Designing a minibinder against a cold shock domain, one design at a time

Target, a cold shock domain-containing protein from Actinomycetes: MVQATVRQWDEDEGWGIIDSEETPGGCWANFSMIEMPGYRFLTAGDSVILEWEAGEQDGFDYVAVRITPSPETSKG

Starting binder, a 79-residue minibinder: MRKVIVYFVNSPKGKIYLYEFIVEDSKSMKEIAEEVVKNIRKTYGIKGEYQYAEKPNLGLVSFWSEKEKRIVILKIELQ

Predicted starting complex, target first:
């Protein structure tokens, strides 16, 4: 698992790309991999914990297995 | 009666229209999604479970396609 940042997400299509140091070029992700209640989507710039595996998906070399949104933490 | 439109959102060519049909106003989005999966199961080689999400007038279905050799996402619009 790794700290990652959402590069882009299409809410109405249910997929996006996540960036991390462990997934150069980007990691493809879809809504089913997101651990949250309700309609599962992400927003560009969000911090997440990413579990990934190597595999080709839609031109990317990494595919998300599980995505856990990180709580926003105010540094006050 | 309401129209349902189905798209393949992550096709190699981008989002493409697949087909459409009419449903009674009483059909839920989940019931519509089950019908869509039943109709396309052979075309995409769906052998396992599919993943589902919905919000008002929108359904998403995701599955591993044996024929596409990748994860496929369908968008179901209810008009």

Everything said here about structure and binding was computed by a model; nothing was measured. Cold shock domains are small folds best known for binding single-stranded nucleic acids.

The modelled site on the target combined two kinds of surface. One was aromatic: Trp15, Trp28, Phe31 and Tyr39. The other was acidic: Glu11, Asp12, Glu13 and Asp58. The starting binder met them mostly with three strands. On its third strand, Gln51 touched the target's Phe31 and Ser32, the backbone of Tyr52 hydrogen-bonded to Arg40, Ala53 lay against Phe31 and Tyr39, and Lys55 formed salt bridges with Glu11 and Asp12 while also touching Tyr39. On the fourth, Leu58 met Asp12, Leu60 met Glu13, Phe31 and Tyr39, and Ser62 hydrogen-bonded to Asn30 and touched Phe31. On the fifth, Arg70 paired with Asp58, Ile71 covered Trp28 and Gln57, and Ile73 sat on Trp15 and Trp28. A loop added Val9, against Glu13, and Asn10, hydrogen-bonded to Asp58.

Each design below altered the incumbent, meaning the best design so far, and replaced it only if predicted to bind better.

1. The first design put leucine in place of Gln51, in the third strand. The modelled interaction got much weaker, and the starting binder remained the incumbent. Gln51 had touched the target's Phe31 and Ser32; Leu51 kept only Ser32. Losing the contact with Phe31 probably contributed, since leucine's greasier side chain brought no new contact in return.

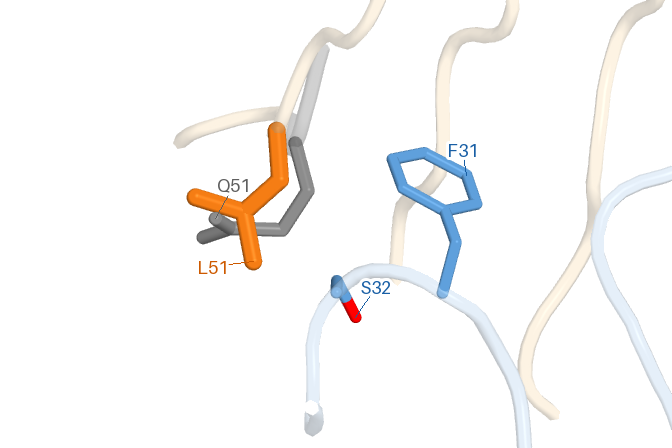
Close-up of leucine in place of Gln51, near the target's Phe31 and Ser32, with the old side chain in gray, the new one in orange and the target's residues in blue. Throughout, dashed lines are the polar contacts of just the one model drawn; the description keeps to bonds found in a majority of the models.

2. This design combined tryptophan in place of Leu60 with asparagine in place of Lys75, on neighboring parts of the sheet. Predicted affinity decreased, so neither change was kept. Trp60 gained a hydrogen bond to the backbone of Asp12 and touched Gly14, but gave up Glu13 and Tyr39. Asn75 also hydrogen-bonded to Asp12's backbone. Elsewhere, the binder's Asn10 lost its bond to Asp58, while Ser11 gained one. Tryptophan's bulk may have disturbed the surrounding fit, though the pair cannot be separated.

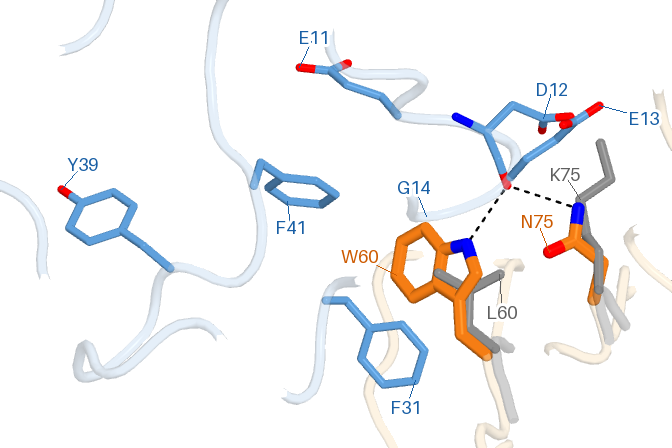
Close-up of tryptophan in place of Leu60 and asparagine in place of Lys75, near the target's Asp12, Gly14, Phe31 and Tyr39.

3. Here phenylalanine replaced Leu60 and serine replaced Ile73. The two together were predicted to be severely damaging, and the incumbent stood. Phe60 still reached Glu13 and Phe31, and added Asp12 and Gly14, but lost Tyr39. Ile73 had covered Trp15 and Trp28; Ser73 instead hydrogen-bonded to Asn30. A small polar side chain is a poor substitute for a greasy one against two tryptophans, which may explain part of the loss.

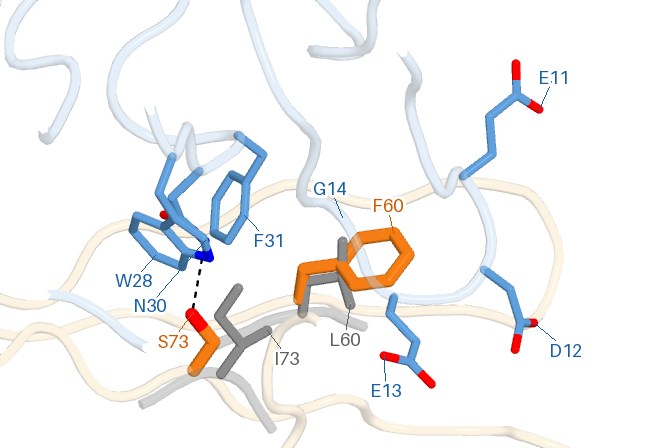
Close-up of phenylalanine in place of Leu60 and serine in place of Ile73, near the target's Glu13, Trp28, Asn30 and Phe31.

4. Tyrosine in place of Leu58 was the only change in this design. It was much less likely to bind, by the model, and was dropped. Tyr58 still touched the target's Asp12 and even hydrogen-bonded to it. Around it, however, Lys55 lost its salt bridge with Asp12, and Ala53 and Leu60 both lost Tyr39. The larger side chain probably cost more among its neighbors than its new bond repaid.

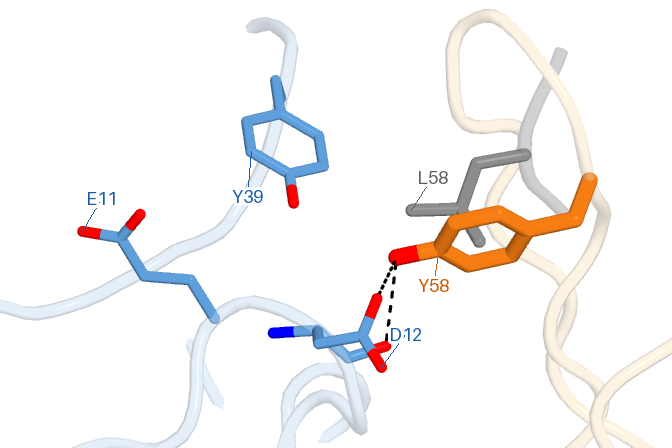
Close-up of tyrosine in place of Leu58, near the target's Glu11, Asp12 and Tyr39.

5. Next came asparagine in place of Lys55, again alone. The change was predicted to destabilize the complex, and lysine stayed in the incumbent. Asn55 still touched the target's Tyr39, but both salt bridges, to Glu11 and Asp12, were gone. Asparagine carries no charge, so the loss of attraction to this acidic patch is a likely reason.

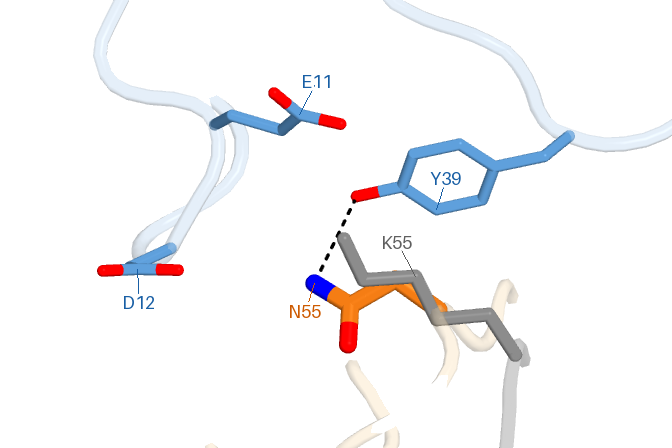
Close-up of asparagine in place of Lys55, near the target's Glu11, Asp12 and Tyr39.

6. Two changes came together: leucine in place of Lys15, in a loop, and phenylalanine in place of Leu60. The modelled interaction weakened, and both were set aside. Leu15 gained contact with the target's Glu13. Phe60 kept Glu13 and Phe31 and added Asp12, but lost Tyr39. Swapping a positive charge for a greasy side chain beside an acid is unpromising chemistry, yet the blame cannot be divided between the two.

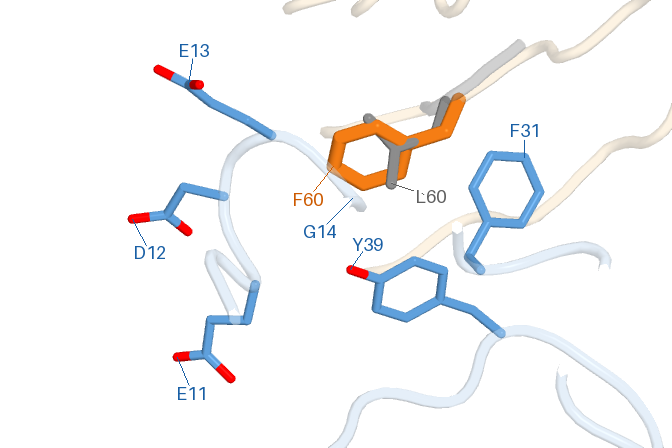
Close-up of phenylalanine in place of Leu60, near the target's Asp12, Glu13, Phe31 and Tyr39.

7. This design placed asparagine at Ala53 and proline at Ile71. Predicted affinity decreased, and the incumbent was unchanged. Asn53 kept the target's Phe31 and Tyr39, and gained both contact with Arg40 and a hydrogen bond to its backbone. Pro71 lost the backbone hydrogen bond to Gln57 and most of its side-chain contact there. Proline has no backbone N–H to offer and fits poorly in a strand, so it is the likelier culprit, though this design alone does not prove it.

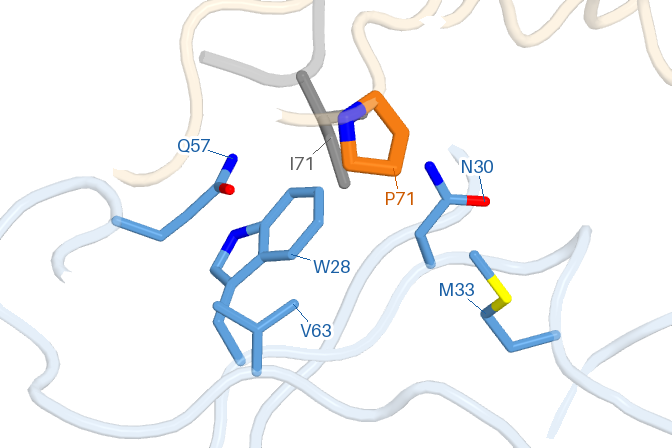
Close-up of proline in place of Ile71, near the target's Trp28, Asn30, Met33, Gln57 and Val63.

8. Arginine replaced Val9 in the loop, and methionine replaced Ser62 in the fourth strand. The pair was predicted to be strongly destabilizing, so neither went forward. Arg9 formed a salt bridge with the target's Glu13 and touched Trp15. Met62 still met Phe31 but lost the hydrogen bond to Asn30. Asn10's bond to Asp58 and Ile73's contact with Trp15 also disappeared. Methionine's size may have been a burden at position 62, but the new charge evidently did not rescue the design.

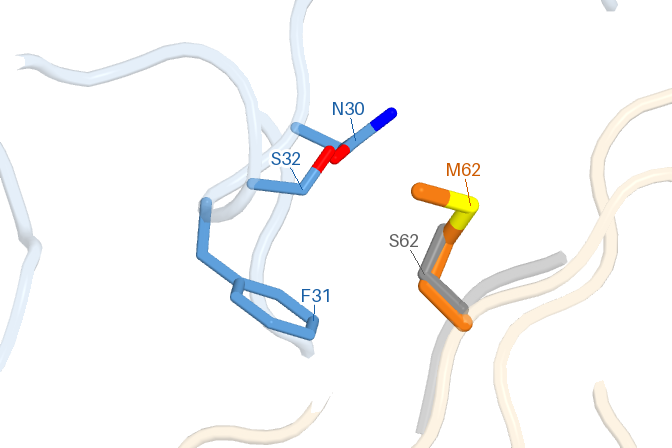
Close-up of methionine in place of Ser62, near the target's Asn30, Phe31 and Ser32.

9. In this design serine took the place of Asn10 and arginine that of Lys55. Together they were less likely to bind, by the model, and the incumbent held. Arg55 reproduced every contact of the lysine: salt bridges to the target's Glu11 and Asp12, and touch with Tyr39. Ser10 lost the hydrogen bond to Asp58, and its backbone bonded to Trp28 instead. That lost bond is a plausible cause, but the contacts do not rule out a cost from arginine's larger size.

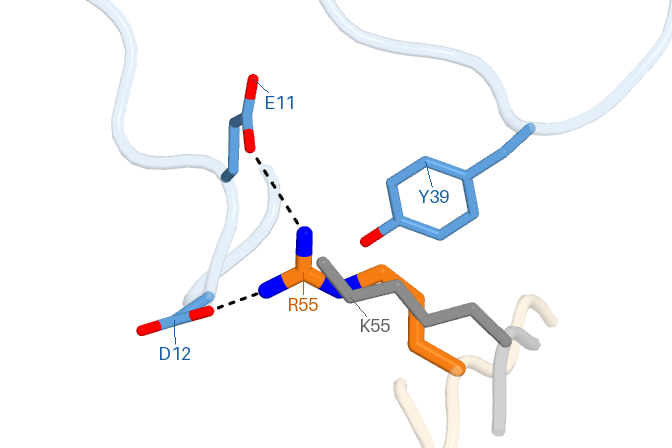
Close-up of arginine in place of Lys55, near the target's Glu11, Asp12 and Tyr39.

10. Valine stood in for Leu58 and asparagine for Ile73. The modelled interaction got weaker, and the two were not adopted. Val58, a shorter side chain, no longer held steady contact with the target's Asp12. Asn73 hydrogen-bonded to Asn30 and to the backbone of Glu13, but left Trp15 and Trp28. Both greasy contacts were therefore reduced, and either loss could have mattered.

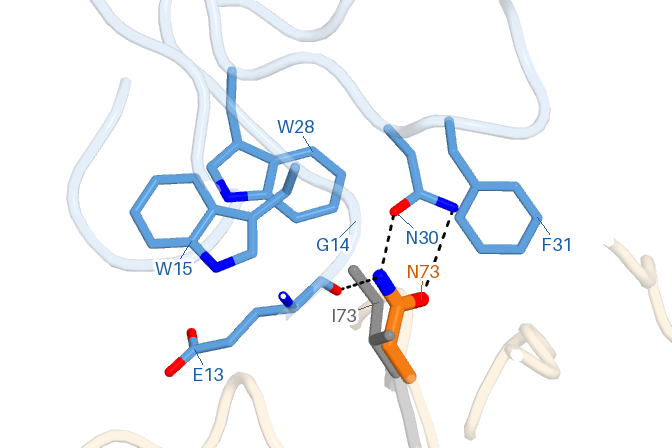
Close-up of asparagine in place of Ile73, near the target's Glu13, Trp15, Trp28, Asn30 and Phe31.

11. Aspartate in place of Glu54 was joined by isoleucine in place of Leu58. The combination was predicted to be damaging, and the incumbent kept its place. Position 54 made only slight contact with the target's Tyr39 before and after. Ile58 had only a faint hold on Asp12, where leucine had rested firmly. The differently shaped side chain may have fitted less well, but the contacts offer only a partial explanation.

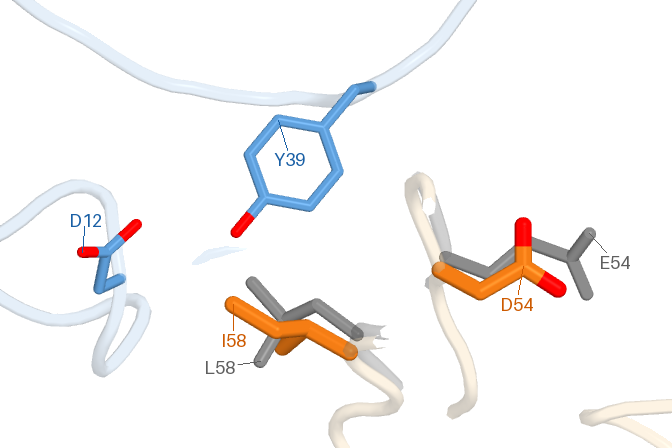
Close-up of isoleucine in place of Leu58 and aspartate in place of Glu54, near the target's Asp12 and Tyr39.

12. Leucine in place of Ser62 came with asparagine in place of Ile73. Predicted affinity decreased sharply, and both changes were discarded. Leu62 touched the target's Asn30 and Phe31 but could not keep serine's hydrogen bond to Asn30. Asn73 bonded to the backbones of Glu13 and Gly14, and gave up Trp15 and Trp28. Replacing greasy cover over the tryptophans with polar bonds is one probable cost; the share due to Leu62 is unknown.

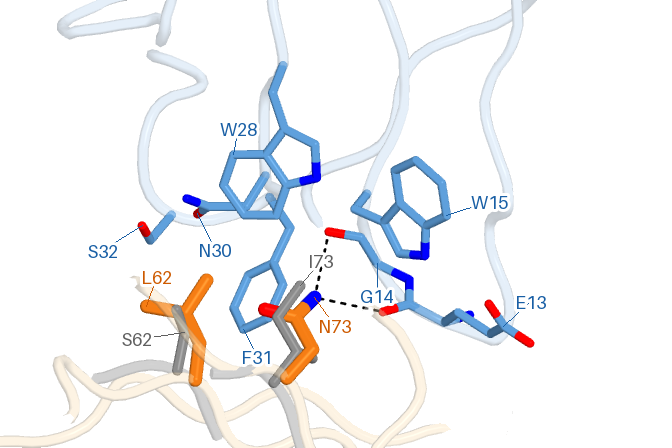
Close-up of asparagine in place of Ile73 and leucine in place of Ser62, near the target's Glu13, Gly14, Trp15, Trp28, Asn30 and Phe31.

13. Proline replaced Val9 and methionine replaced Leu58. The complex was predicted to be much less stable, and the incumbent remained. Pro9 still touched the target's Glu13. Met58 made only light contact with Asp12 and Tyr39, while Lys55 lost its salt bridge with Asp12 and Asn10 its hydrogen bond to Asp58. Methionine's more flexible side chain may have packed less firmly, but proline in the loop could equally have contributed.

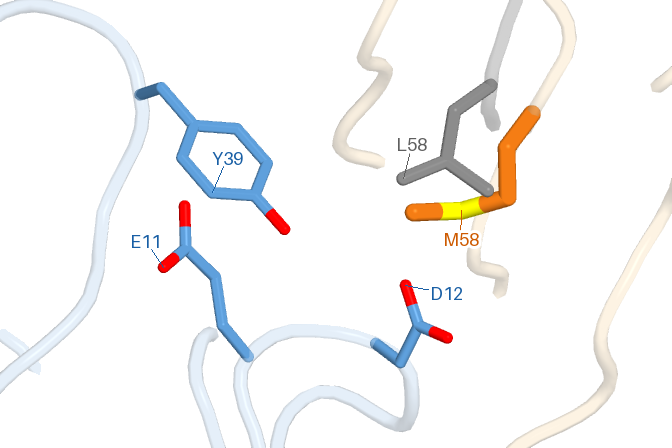
Close-up of methionine in place of Leu58, near the target's Glu11, Asp12 and Tyr39.

14. Glutamine at Lys15 and glutamate at Gln51 made up this design. It was predicted to bind less well, so the incumbent was retained. Glu51 kept contact with the target's Phe31 and Ser32, and Gln15 stayed on the fringe of Glu13. Elsewhere, Asn10 lost Asp58 and Ile73 lost Trp15, though Ser11 gained contacts. Both changes made the binder more negative against a target patch rich in acids, which may have counted against them.

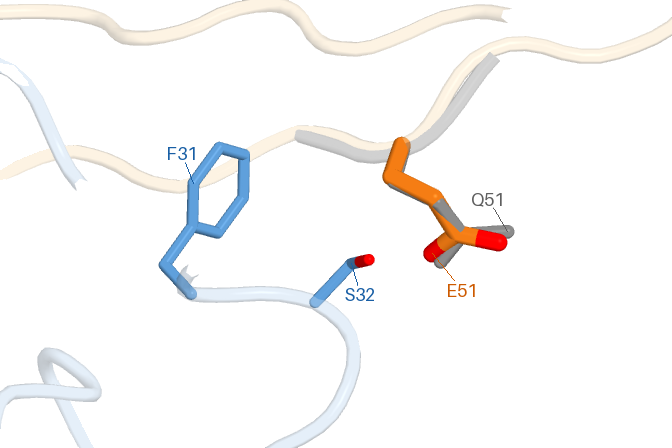
Close-up of glutamate in place of Gln51, near the target's Phe31 and Ser32.

15. This design set asparagine in place of Ala53 and alanine in place of Ser62. The modelled interaction got stronger, and it became the new incumbent, carrying both changes forward. Asn53 kept the target's Phe31 and Tyr39, and added contact with Arg40 and a hydrogen bond to its backbone. Ala62 gave up the bond to Asn30 but still touched Phe31. The polar gain at position 53 is a reasonable explanation, though the pair was not tested apart.

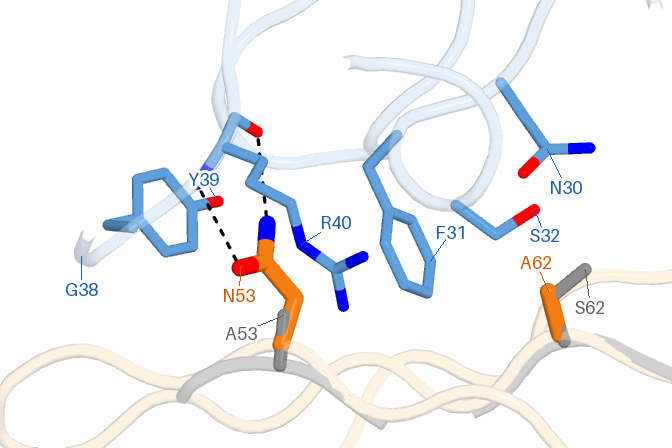
Close-up of asparagine in place of Ala53 and alanine in place of Ser62, near the target's Asn30, Phe31, Tyr39 and Arg40.

16. Built on that incumbent, the next design had valine in place of Tyr52. The change was predicted to be advantageous and was carried forward. The hydrogen bond to the target's Arg40 came from the binder's backbone, so it could survive the new side chain, and it did. Lys55's salt bridge with Asp12 and Leu58's contact with Asp12 were both lost, so the contacts do not explain the gain.

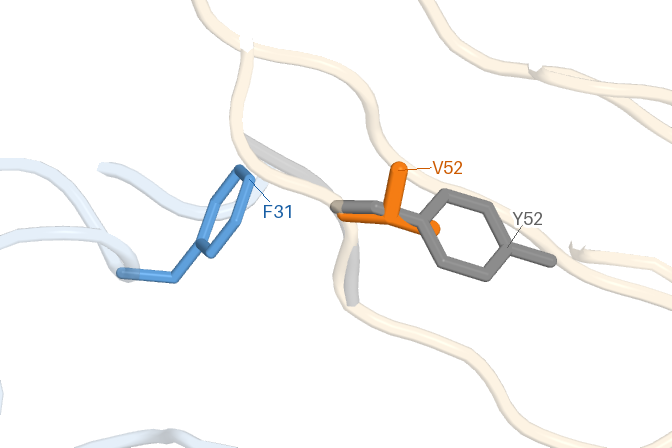
Close-up of valine in place of Tyr52, near the target's Phe31.

17. Asparagine in place of Phe8 and phenylalanine in place of Ile22 were then added, in the first and second binder segments. The complex was more likely to form, by the model, and this design became the incumbent with both changes. Neither position held steady contact with the target before or after. Any benefit was presumably indirect, perhaps through the binder's own fold, and nothing at the interface shows which change mattered.

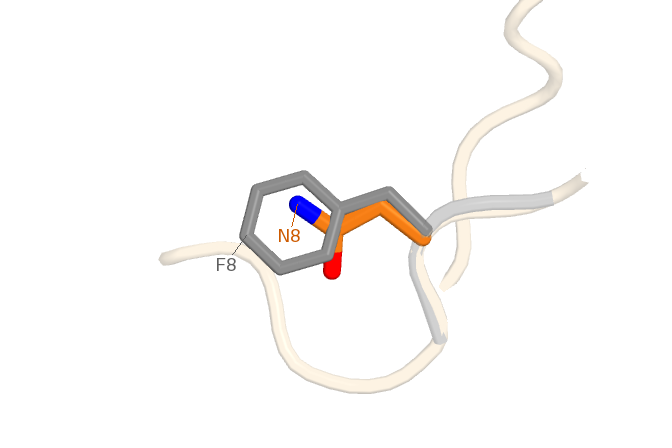
Close-up of asparagine in place of Phe8, with no target residue near enough to be drawn.

18. Finally, arginine took the place of Asn53 and leucine that of Ala62. The modelled interaction became much weaker, and the incumbent was kept. The binder also settled in a different pose. Arg53 formed a salt bridge with the target's Asp12 and still touched Tyr39, but lost Phe31 and Arg40, including the bond to Arg40's backbone. Leu62 still met Phe31. Two larger side chains may not have fitted the old arrangement, though their effects cannot be separated.

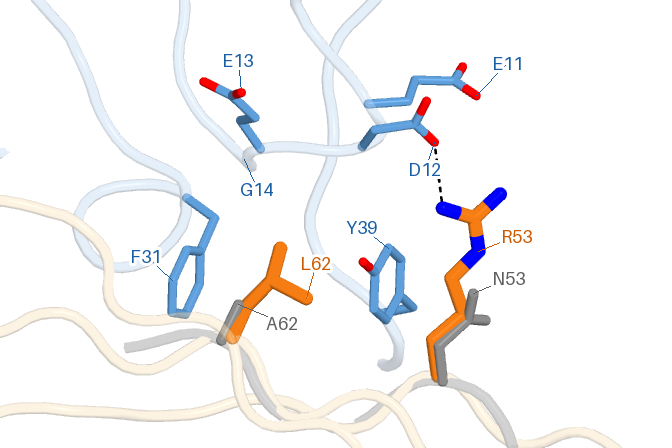
Close-up of arginine in place of Asn53 and leucine in place of Ala62, with the old binder laid onto the new pose, near the target's Asp12, Phe31 and Tyr39.

The overall best was therefore the seventeenth design, with Asn8, Phe22, Val52, Asn53 and Ala62 as its differences from the start. Its predicted affinity was much higher than the starting binder's.

Final binder: MRKVIVYNVNSPKGKIYLYEFFVEDSKSMKEIAEEVVKNIRKTYGIKGEYQVNEKPNLGLVAFWSEKEKRIVILKIELQ

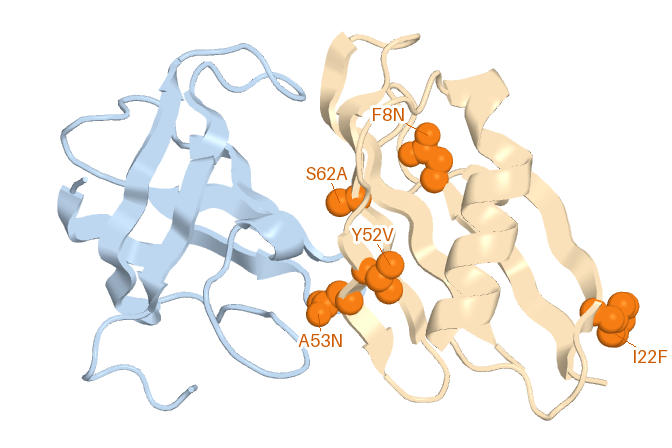
The whole final complex, with the target in pale blue, the binder in pale orange and the side chains that differ from the start as orange spheres.

What this target wants from a binder

The predictions favor a binder that matches the target's two surfaces separately. Against the acidic patch, position 55 should keep a lysine: removing its charge alone was harmful, and arginine did not help in the one pairing tried. Next to it, leucine suits position 58. Tyrosine failed there by itself, and valine, isoleucine and methionine all appeared in losing pairs.

Over the target's aromatic residues, the predictions favor leucine at 60 and isoleucine at 73. Bulkier aromatics at 60 and small polar residues at 73 lost every time, though always with a partner. Gln51 is also worth keeping: leucine alone was strongly unfavorable, and glutamate lost in company. Isoleucine at 71 supplies both greasy contact and a backbone hydrogen bond, and proline is best avoided there.

At position 53, asparagine can reach the backbone of the target's Arg40; it appeared in one losing pair, with proline at 71, and one winning pair. Small alanine at 62 belonged to that winning pair, while methionine and leucine there appeared only in designs that fell far behind. Valine at 52 is the clearest single gain, even though its contacts do not say why.

Two cautions follow. A new hydrogen bond or salt bridge did not guarantee a better prediction, especially when it displaced good packing or disturbed neighbors. And positions away from the interface can matter, as the changes at 8 and 22 suggest. Where changes came in pairs, testing each alone would be the natural next step, and only experiment can show whether any of these designs truly binds.